A nanobody against an AraC-family transcriptional regulator

The starting design was a nanobody that sat with its CDR1 and CDR3 loops against a largely helical surface of an AraC-family transcriptional regulator from Bacteroidales, possibly a single domain of that protein. All structures and changes in binding described here were computed, and none was checked by experiment. Residues are numbered sequentially along each chain, not by an antibody scheme.

Target: MASFRKGTHINPKEITITSLDEKLIQKALECIEKNMDNTEYNVEALSADMGLERSSLYRKMQAIAGQTPTEFMRSIRLKRAARLLESGQYSVQEISWMVGFNTPRYFSSYFKEMFGMTPSAYAARNRKQA

Starting nanobody: QVQLQESGGGLVAAGGSLRLSCAASGNVLIINNMGWYRQAPGKERELVASINPPGETAYADSVKGRFTISRDNAKNTVYLAMASLKPEDTAVYYCAASLSSLPLEGMRSSDYYAYWGQGTQVTVSS

The two are predicted to dock like this:
């Protein structure tokens, strides 16, 4: 086990996806989508909805997506936010609520971490590139 | 489930241009990195270009400066604009999508990609 590389790099040979792995991720997405704007929907709730112990969900998501369940859920919310920003129909604050963040500051911080720019900059960049 | 459907292939003279499209449907929010691969008869499938959700790109050396990958997240579609086509670009081109968010430079093997389209033929005549 290469502890130095834990959490930041996944060995290419360990990323072989089975049909069961795909179904697990699809079910997780369905659960998250039904609860997208629920700020209280957490990993405990997700694992319960999926019928898995939290430790089992953690192991499976790390193996499949290279993410913890918390990171996976947040990435889904942020990707939905990016699509909403591209639509031009909503303010950044409205979008933060729509994707389940109760504080716009945390939303903007996580969005910048994932996409390399603020939500406002992302929306402006996509208008320019259209 | 995620389905990928390519379009835009065909026959074109050397020096010409084509634009390939790949529409994704189904559970598209689980898709992270996407790419285009190609396979000529008797050869192994090779990465042509890849793109991540923010829009960063990577290209095979053989296509740099001639091909451009782009992504329209609102339409769930990835494009490959091909210019200055050569006979050696003749191949079946496949759209691919990954559940993984690894950096693009580390995702050259087709084994990283869980979803594949049926492919679209590009034939470049000399």
């Amino acid at each position: 086990m290469a502890s130095f590389r834990k959490g930041t790099h996944i060995n290419p040979k360990e990323i072989t996806i089975t049909s069961l792995d795909e179904k697990l991720i699809q079910k997780a997405l369905e659960c998250i989508e039904k609860n997208m704007d629920n700020t209280e929907y957490n990993v405990e709730a997700l694992s319960a909805d999926m019928g898995l112990e939290r430790s089992s969900l953690y192991r499976k998501m790390q193996a499949i997506a290279g993410q913890t369940p918390t990171e996976f859920m947040r990435s889904i919310r942020l990707k939905r936010a990016a699509r909403l920003l591209e639509s031009g129909q909503y303010s950044v604050q409205e979008i933060s609520w729509m994707v389940g963040f109760n504080t716009p500051r945390y939303f903007s911080s996580y969005f910048k971490e994932m996409f390399g720019m603020t939500p406002s900059a992302y929306a402006a960049r996509n208008r320019k590139q259209a | 489930q995620v389905q990928l459907q390519e379009s835009g292939g065909g026959l074109v003279a050397a020096g010409g241009s084509l634009r390939l499209s790949c529409a994704a449907s189904g559970n598209v929010l689980i898709i992270n990195n996407m790419g285009w691969y190609r396979q000529a008869p008797g050869k192994e499938r090779e990465l042509v270009a890849s793109i991540n959700p923010p829009g960063e790109t990577a290209y095979a050396d053989s296509v740099k400066g001639r091909f451009t990958i782009s992504r329209d997240n609102a339409k769930n579609t990835v494009y490959l604009a091909m210019a200055s086509l050569k006979p050696e670009d003749t191949a079946v081109y496949y759209c691919a999508a990954s559940l993984s968010s690894l950096p693009l430079e580390g995702m050259r093997s087709s084994d990283y990609y869980a979803y594949w389209g049926q492919g679209t033929q590009v034939t470049v005549s000399s």

In CDR1, binder L29 lay against target L29, I76 and K79, binder I30 against target I25 and L29, and binder N27 against target L29. Target K79 formed hydrogen bonds with the binder's N32 and the backbone of its L29 and I31. From CDR3, L99 rested on target I25 and I64, while Y112, A114 and Y115 met target I15, I17 and E22, respectively. Framework Q1 touched target Q26.

Round 1 made the binder substitution L99F, and the variant was expected to bind about as well as the start. The phenylalanine kept leucine's contacts with target I25 and I64 and also reached I17, D21 and E22. The nanobody shifted, its Y112 gaining a hydrogen bond to the backbone of target K13 as its A114 left target I17. Gains and losses may have cancelled, and the start remained the running best.

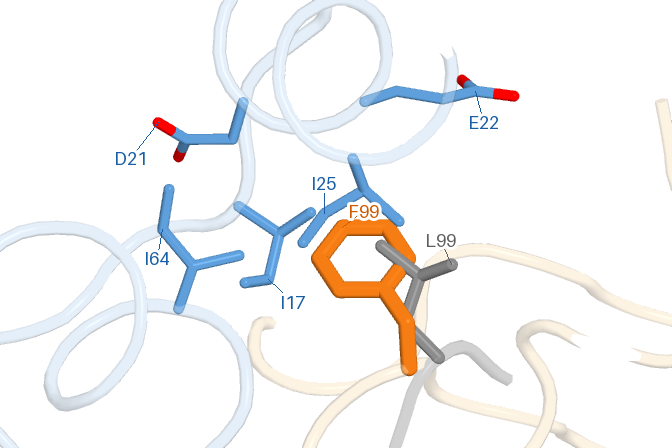
Binder L99F, with the old side chain in gray, the new one in orange, and target I17, D21, E22, I25 and I64 in blue. In every panel, a dashed line is a polar contact in that particular model; the discussion ignores those that don't recur across predictions.

In round 2, L99I gave what was expected to be a weaker binder. The complex could not be modelled reliably, so there were no new contacts to compare. Isoleucine is about as hydrophobic as leucine but branches closer to the backbone, which suggested that shape mattered beside target I25 and I64. Leucine stayed.

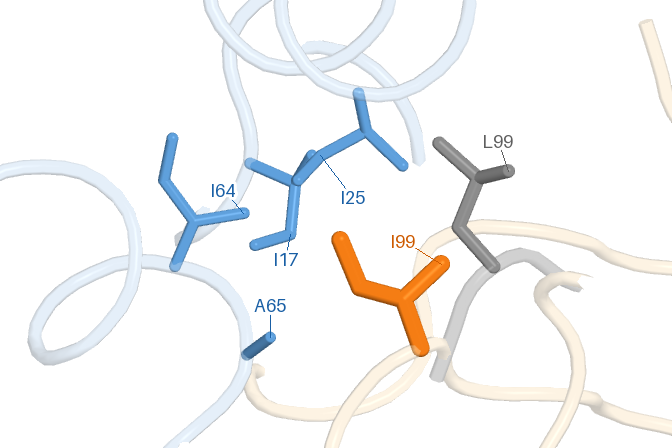
Binder L99I with target I17, I25, I64 and A65.

Round 3 tried L29I in CDR1; this too was expected to be a weaker binder and was dropped. The leucine had combined nonpolar contacts on target L29, I76 and K79 with a backbone hydrogen bond to K79. Moving the branch point could have disturbed both, although no dependable placement emerged to show it.

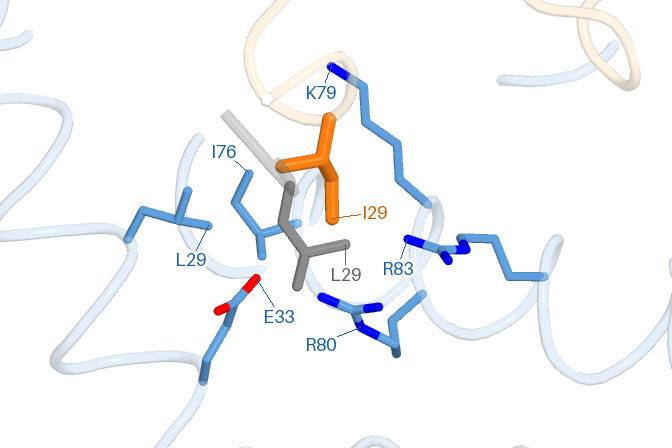
Binder L29I among target L29, I76, K79 and R83.

With I30F in round 4, the nanobody was expected to be a much weaker binder. Isoleucine had fitted against target I25 and L29, a turn apart on one helix. The aromatic ring may have been too bulky there, but the variant's position on the target was too uncertain to tell. The running best was unchanged.

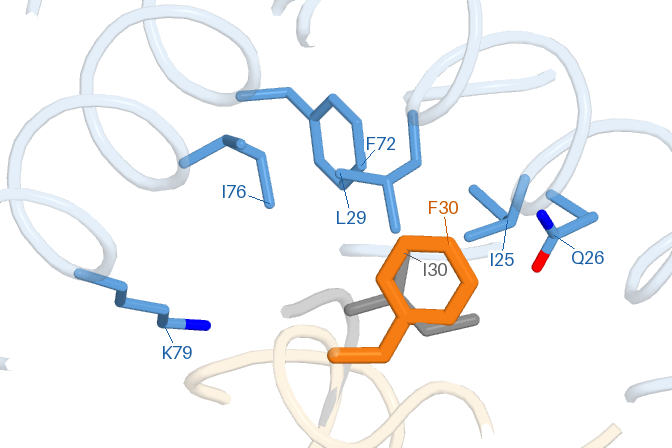
Binder I30F with target I25, L29, F72 and I76.

Round 5 introduced Y112F, for an expected binding strength much like that of the start. Tyrosine had leaned on target I15, whereas phenylalanine found no consistent partner. Neither that contact nor the hydroxyl seemed to contribute much, and the substitution was not kept.

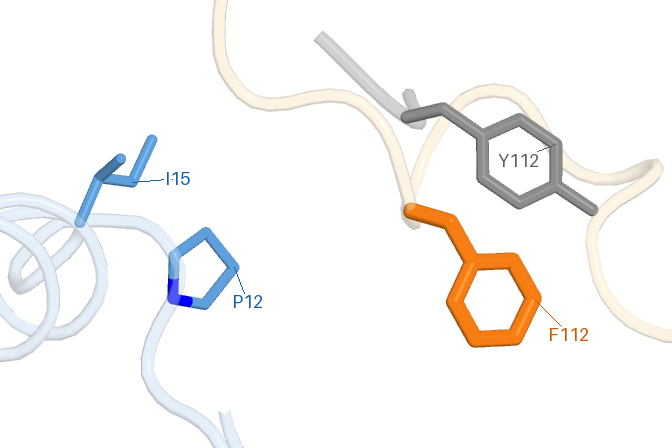
Binder Y112F with target P12 and I15.

Round 6 paired S101L with A114N, and the result was expected to be a stronger binder. Serine 101 had only grazed target A65 and Q67, and leucine likewise only brushed Q67 and M114. Asparagine 114 preserved alanine's contact with target I17 and added a hydrogen bond to the backbone of target I15. The nanobody also moved, bringing its L99 onto target A65 and its Y115 onto target I17. The hydrogen bond and the new seating were both plausible contributors, but neither substitution was tried alone. Both went into the new running best.

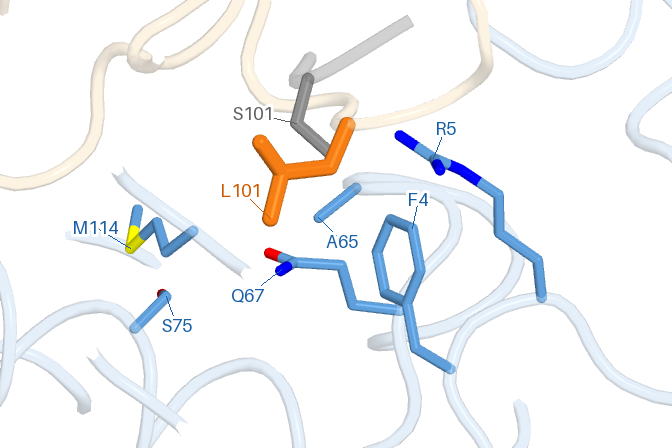
Binder S101L with target residues including A65, Q67 and M114.

Round 7 made P54V in CDR2, which was expected to yield a weaker binder. Proline had touched target M114, and valine reached both M114 and F115. In the accompanying shift, binder L101 gained a main-chain hydrogen bond with target A65, but binder L99 lost target A65 and binder Y115 lost target I17. The local gain may have cost a better seating of CDR3, and valine was not carried forward.

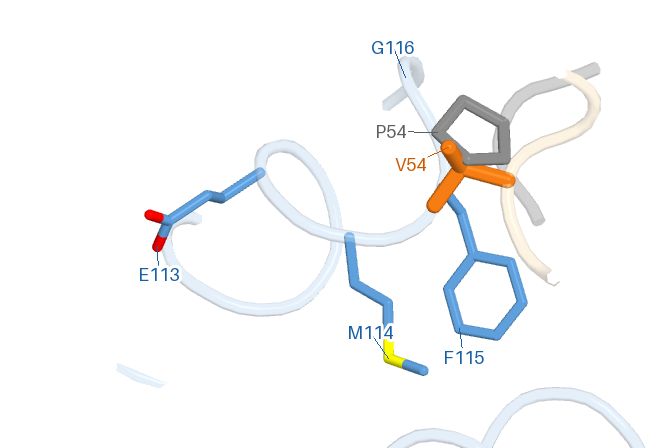
Binder P54V beside target E113, M114, F115 and G116.

The E56D variant of round 8 was expected to be a comparable binder to the running best. Glutamate had no lasting contact with the target, and the shorter aspartate, with the same charge, merely skimmed target M1. The position appeared peripheral, and glutamate remained.

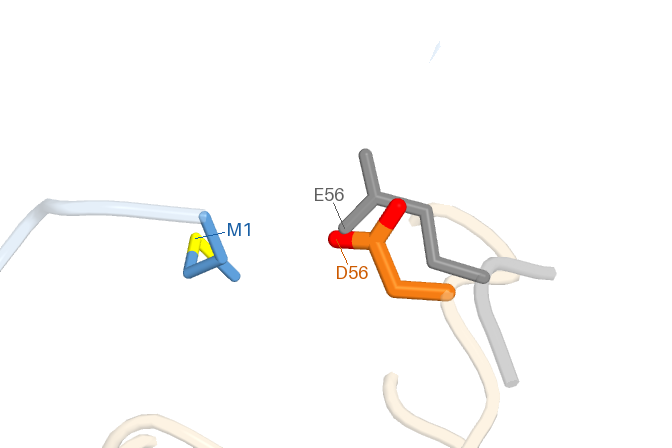
Binder E56D with target M1.

Round 9 brought P53L, and with it an expected stronger binder. Proline had contacted only target M114, while leucine covered F115 as well. Methionine and phenylalanine offer a nonpolar surface well suited to leucine, and burying more of it probably outweighed the loss of binder Y115's contact with target I17. This became the running best, carrying S101L and A114N with it.

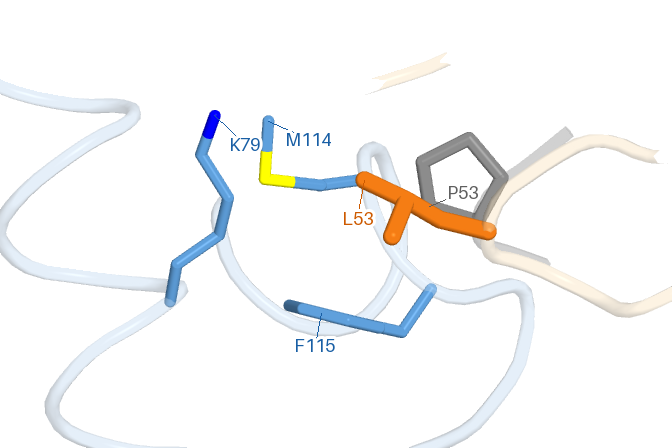
Binder P53L with target K79, M114 and F115.

In round 10, Y115R was expected to make the nanobody a weaker binder. Tyrosine had lain against target E22, and arginine formed a salt bridge with it. The nanobody repositioned, so that its S100 hydrogen-bonded to the backbone of target I64, while its L99 and L101 came away from target A65 and M114, respectively. Pairing charges means stripping water from them, and the new polar contacts perhaps failed to repay the lost nonpolar ones. Tyrosine was retained.

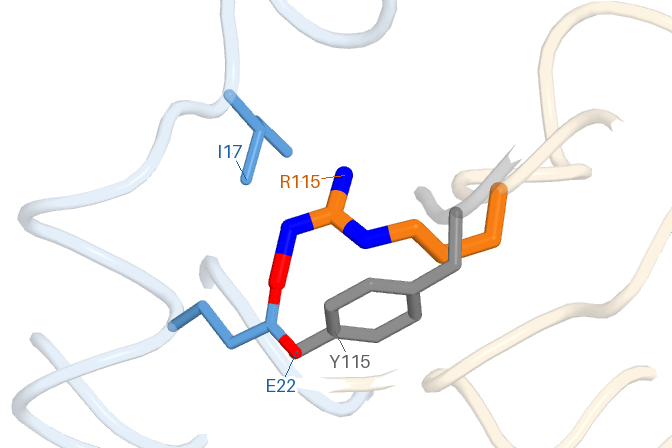
Binder Y115R with target I17 and E22.

Round 11 tested L102F and left the expected binding essentially unchanged. Leucine had made no stable contact, and the larger ring only glanced off target F4, while binder Y115 lost its contact with target E22. Extra hydrophobic bulk seemed of little use with so little surface to meet, and it was not adopted.

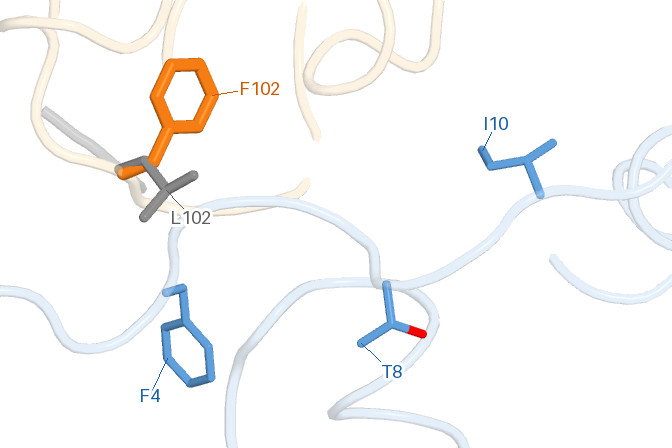
Binder L102F with target F4, T8 and I10.

Round 12 combined V28A and L99G, giving what was expected to be a far weaker binder. Binder V28 had been only lightly in touch with target R83, whereas L99 had rested on target A65 and hydrogen-bonded through its backbone to target Q67. Glycine removes the side chain and loosens the loop, making it the likelier cause, but the pair produced no trustworthy complex and the two effects could not be separated. Both were discarded.

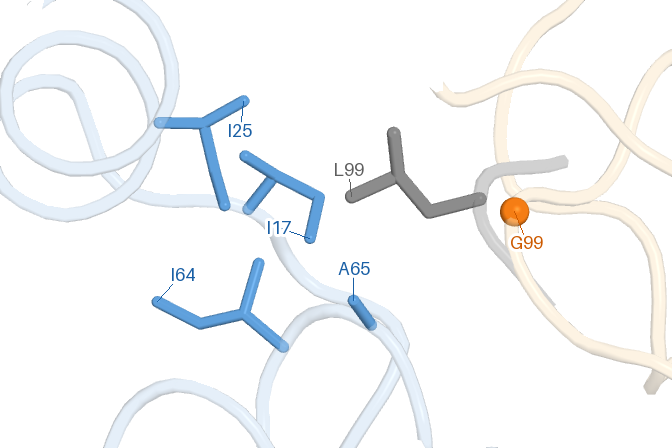
Binder L99G with target I17, I25, I64 and A65.

After P54A in round 13, the design was expected to be a stronger binder. Alanine kept the contact that proline by then made with target F115 and added a main-chain hydrogen bond with target M114. Replacing proline frees a backbone NH and relaxes the loop, which may have allowed that bond. Valine also has an NH, so small size probably mattered too, though valine had been tried before P53L was present. P54A joined the running best.

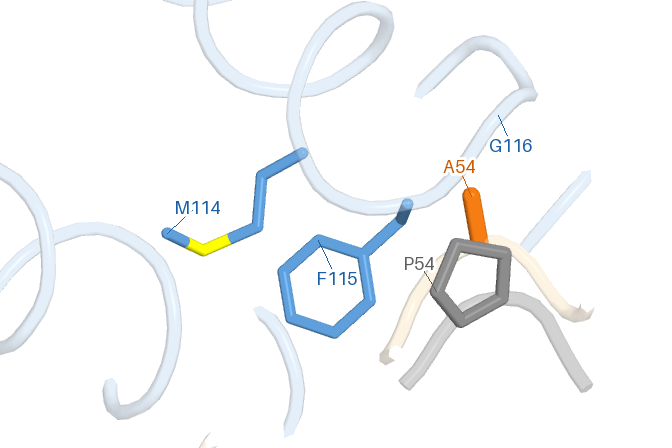
Binder P54A beside target M114, F115 and G116.

Round 14 made L53A, and a weaker binder was expected. Leucine had spanned target K79, M114 and F115, but alanine reached only F115. Binder A74 and L101 also lost target E86 and M114, respectively. Binder I30 gained contact with target L29, and the backbones of binder I31 and N73 bonded to target K79 and R83, apparently without making up the difference. With both proline and alanine faring worse, leucine's reach seemed to be what counted, and it stayed.

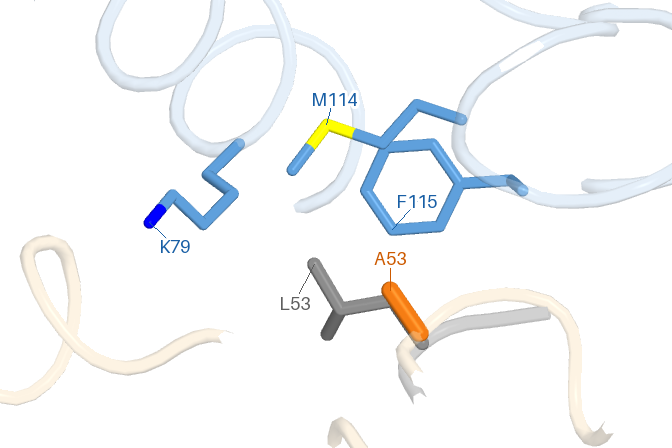
Binder L53A with target K79, M114 and F115.

In round 15, the L99S variant was expected to be a weaker binder. Leucine had covered target I64 and A65, with its backbone bonded to target Q67; serine offered a hydrogen bond to the backbone of I64 instead. Binder I30 picked up target L29, while binder L29 lost target R83. A small polar group was probably a poor exchange for covering a hydrophobic patch, and serine was set aside.

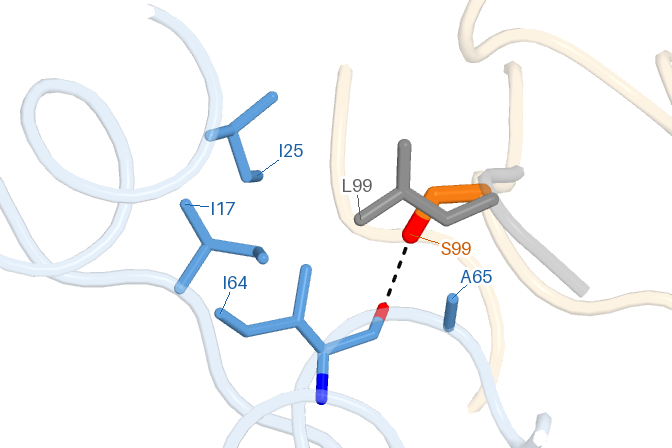
Binder L99S with target I17, I25, I64 and A65.

The best design overall came from round 13 and carried P53L, P54A, S101L and A114N. It was expected to be a much stronger binder than the start, and its interface was modelled with confidence.

Final nanobody: QVQLQESGGGLVAAGGSLRLSCAASGNVLIINNMGWYRQAPGKERELVASINLAGETAYADSVKGRFTISRDNAKNTVYLAMASLKPEDTAVYYCAASLSLLPLEGMRSSDYYNYWGQGTQVTVSS

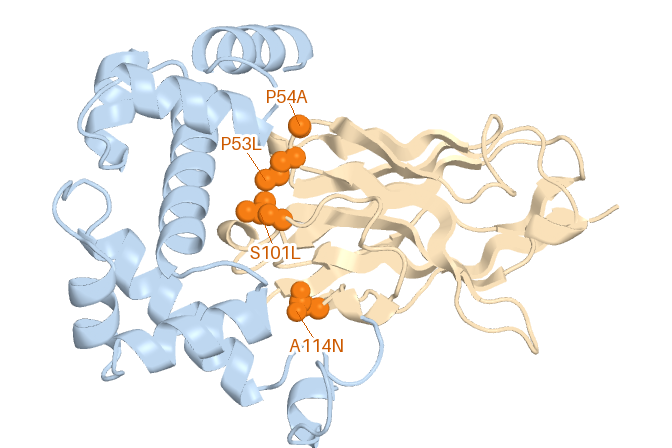
The whole final complex, with the target in pale blue, the binder in pale orange, and side chains that differ from the start as orange spheres.

Taken together, the predictions favored well-fitted aliphatic side chains on all three loops, supported by backbone hydrogen bonds. In CDR1, that meant leucine at 29 against target K79 and R83 and isoleucine at 30 against target I25, with binder N32 and the backbone of binder L29 holding target K79. In CDR2, it meant leucine at 53 across target K79, M114 and F115, followed by a small alanine at 54 whose backbone could pair with target M114.

In CDR3, the predictions favored a large hydrophobic residue at 99 over target I64 and A65, namely leucine, although phenylalanine was tolerated in the starting design. Tyrosine at 115 suited target I17 and E22. Binder L101 and N114 were favored as a pair, though only L101, on target Q67 and M114, figured among the final contacts.

The changes to avoid were β-branched replacements at binder 29, 54 and 99, phenylalanine at 30, small side chains at 53 and 99, and trading the tyrosine at 115 for a salt bridge. The conservative substitutions at binder 56, 102 and 112 made little predicted difference.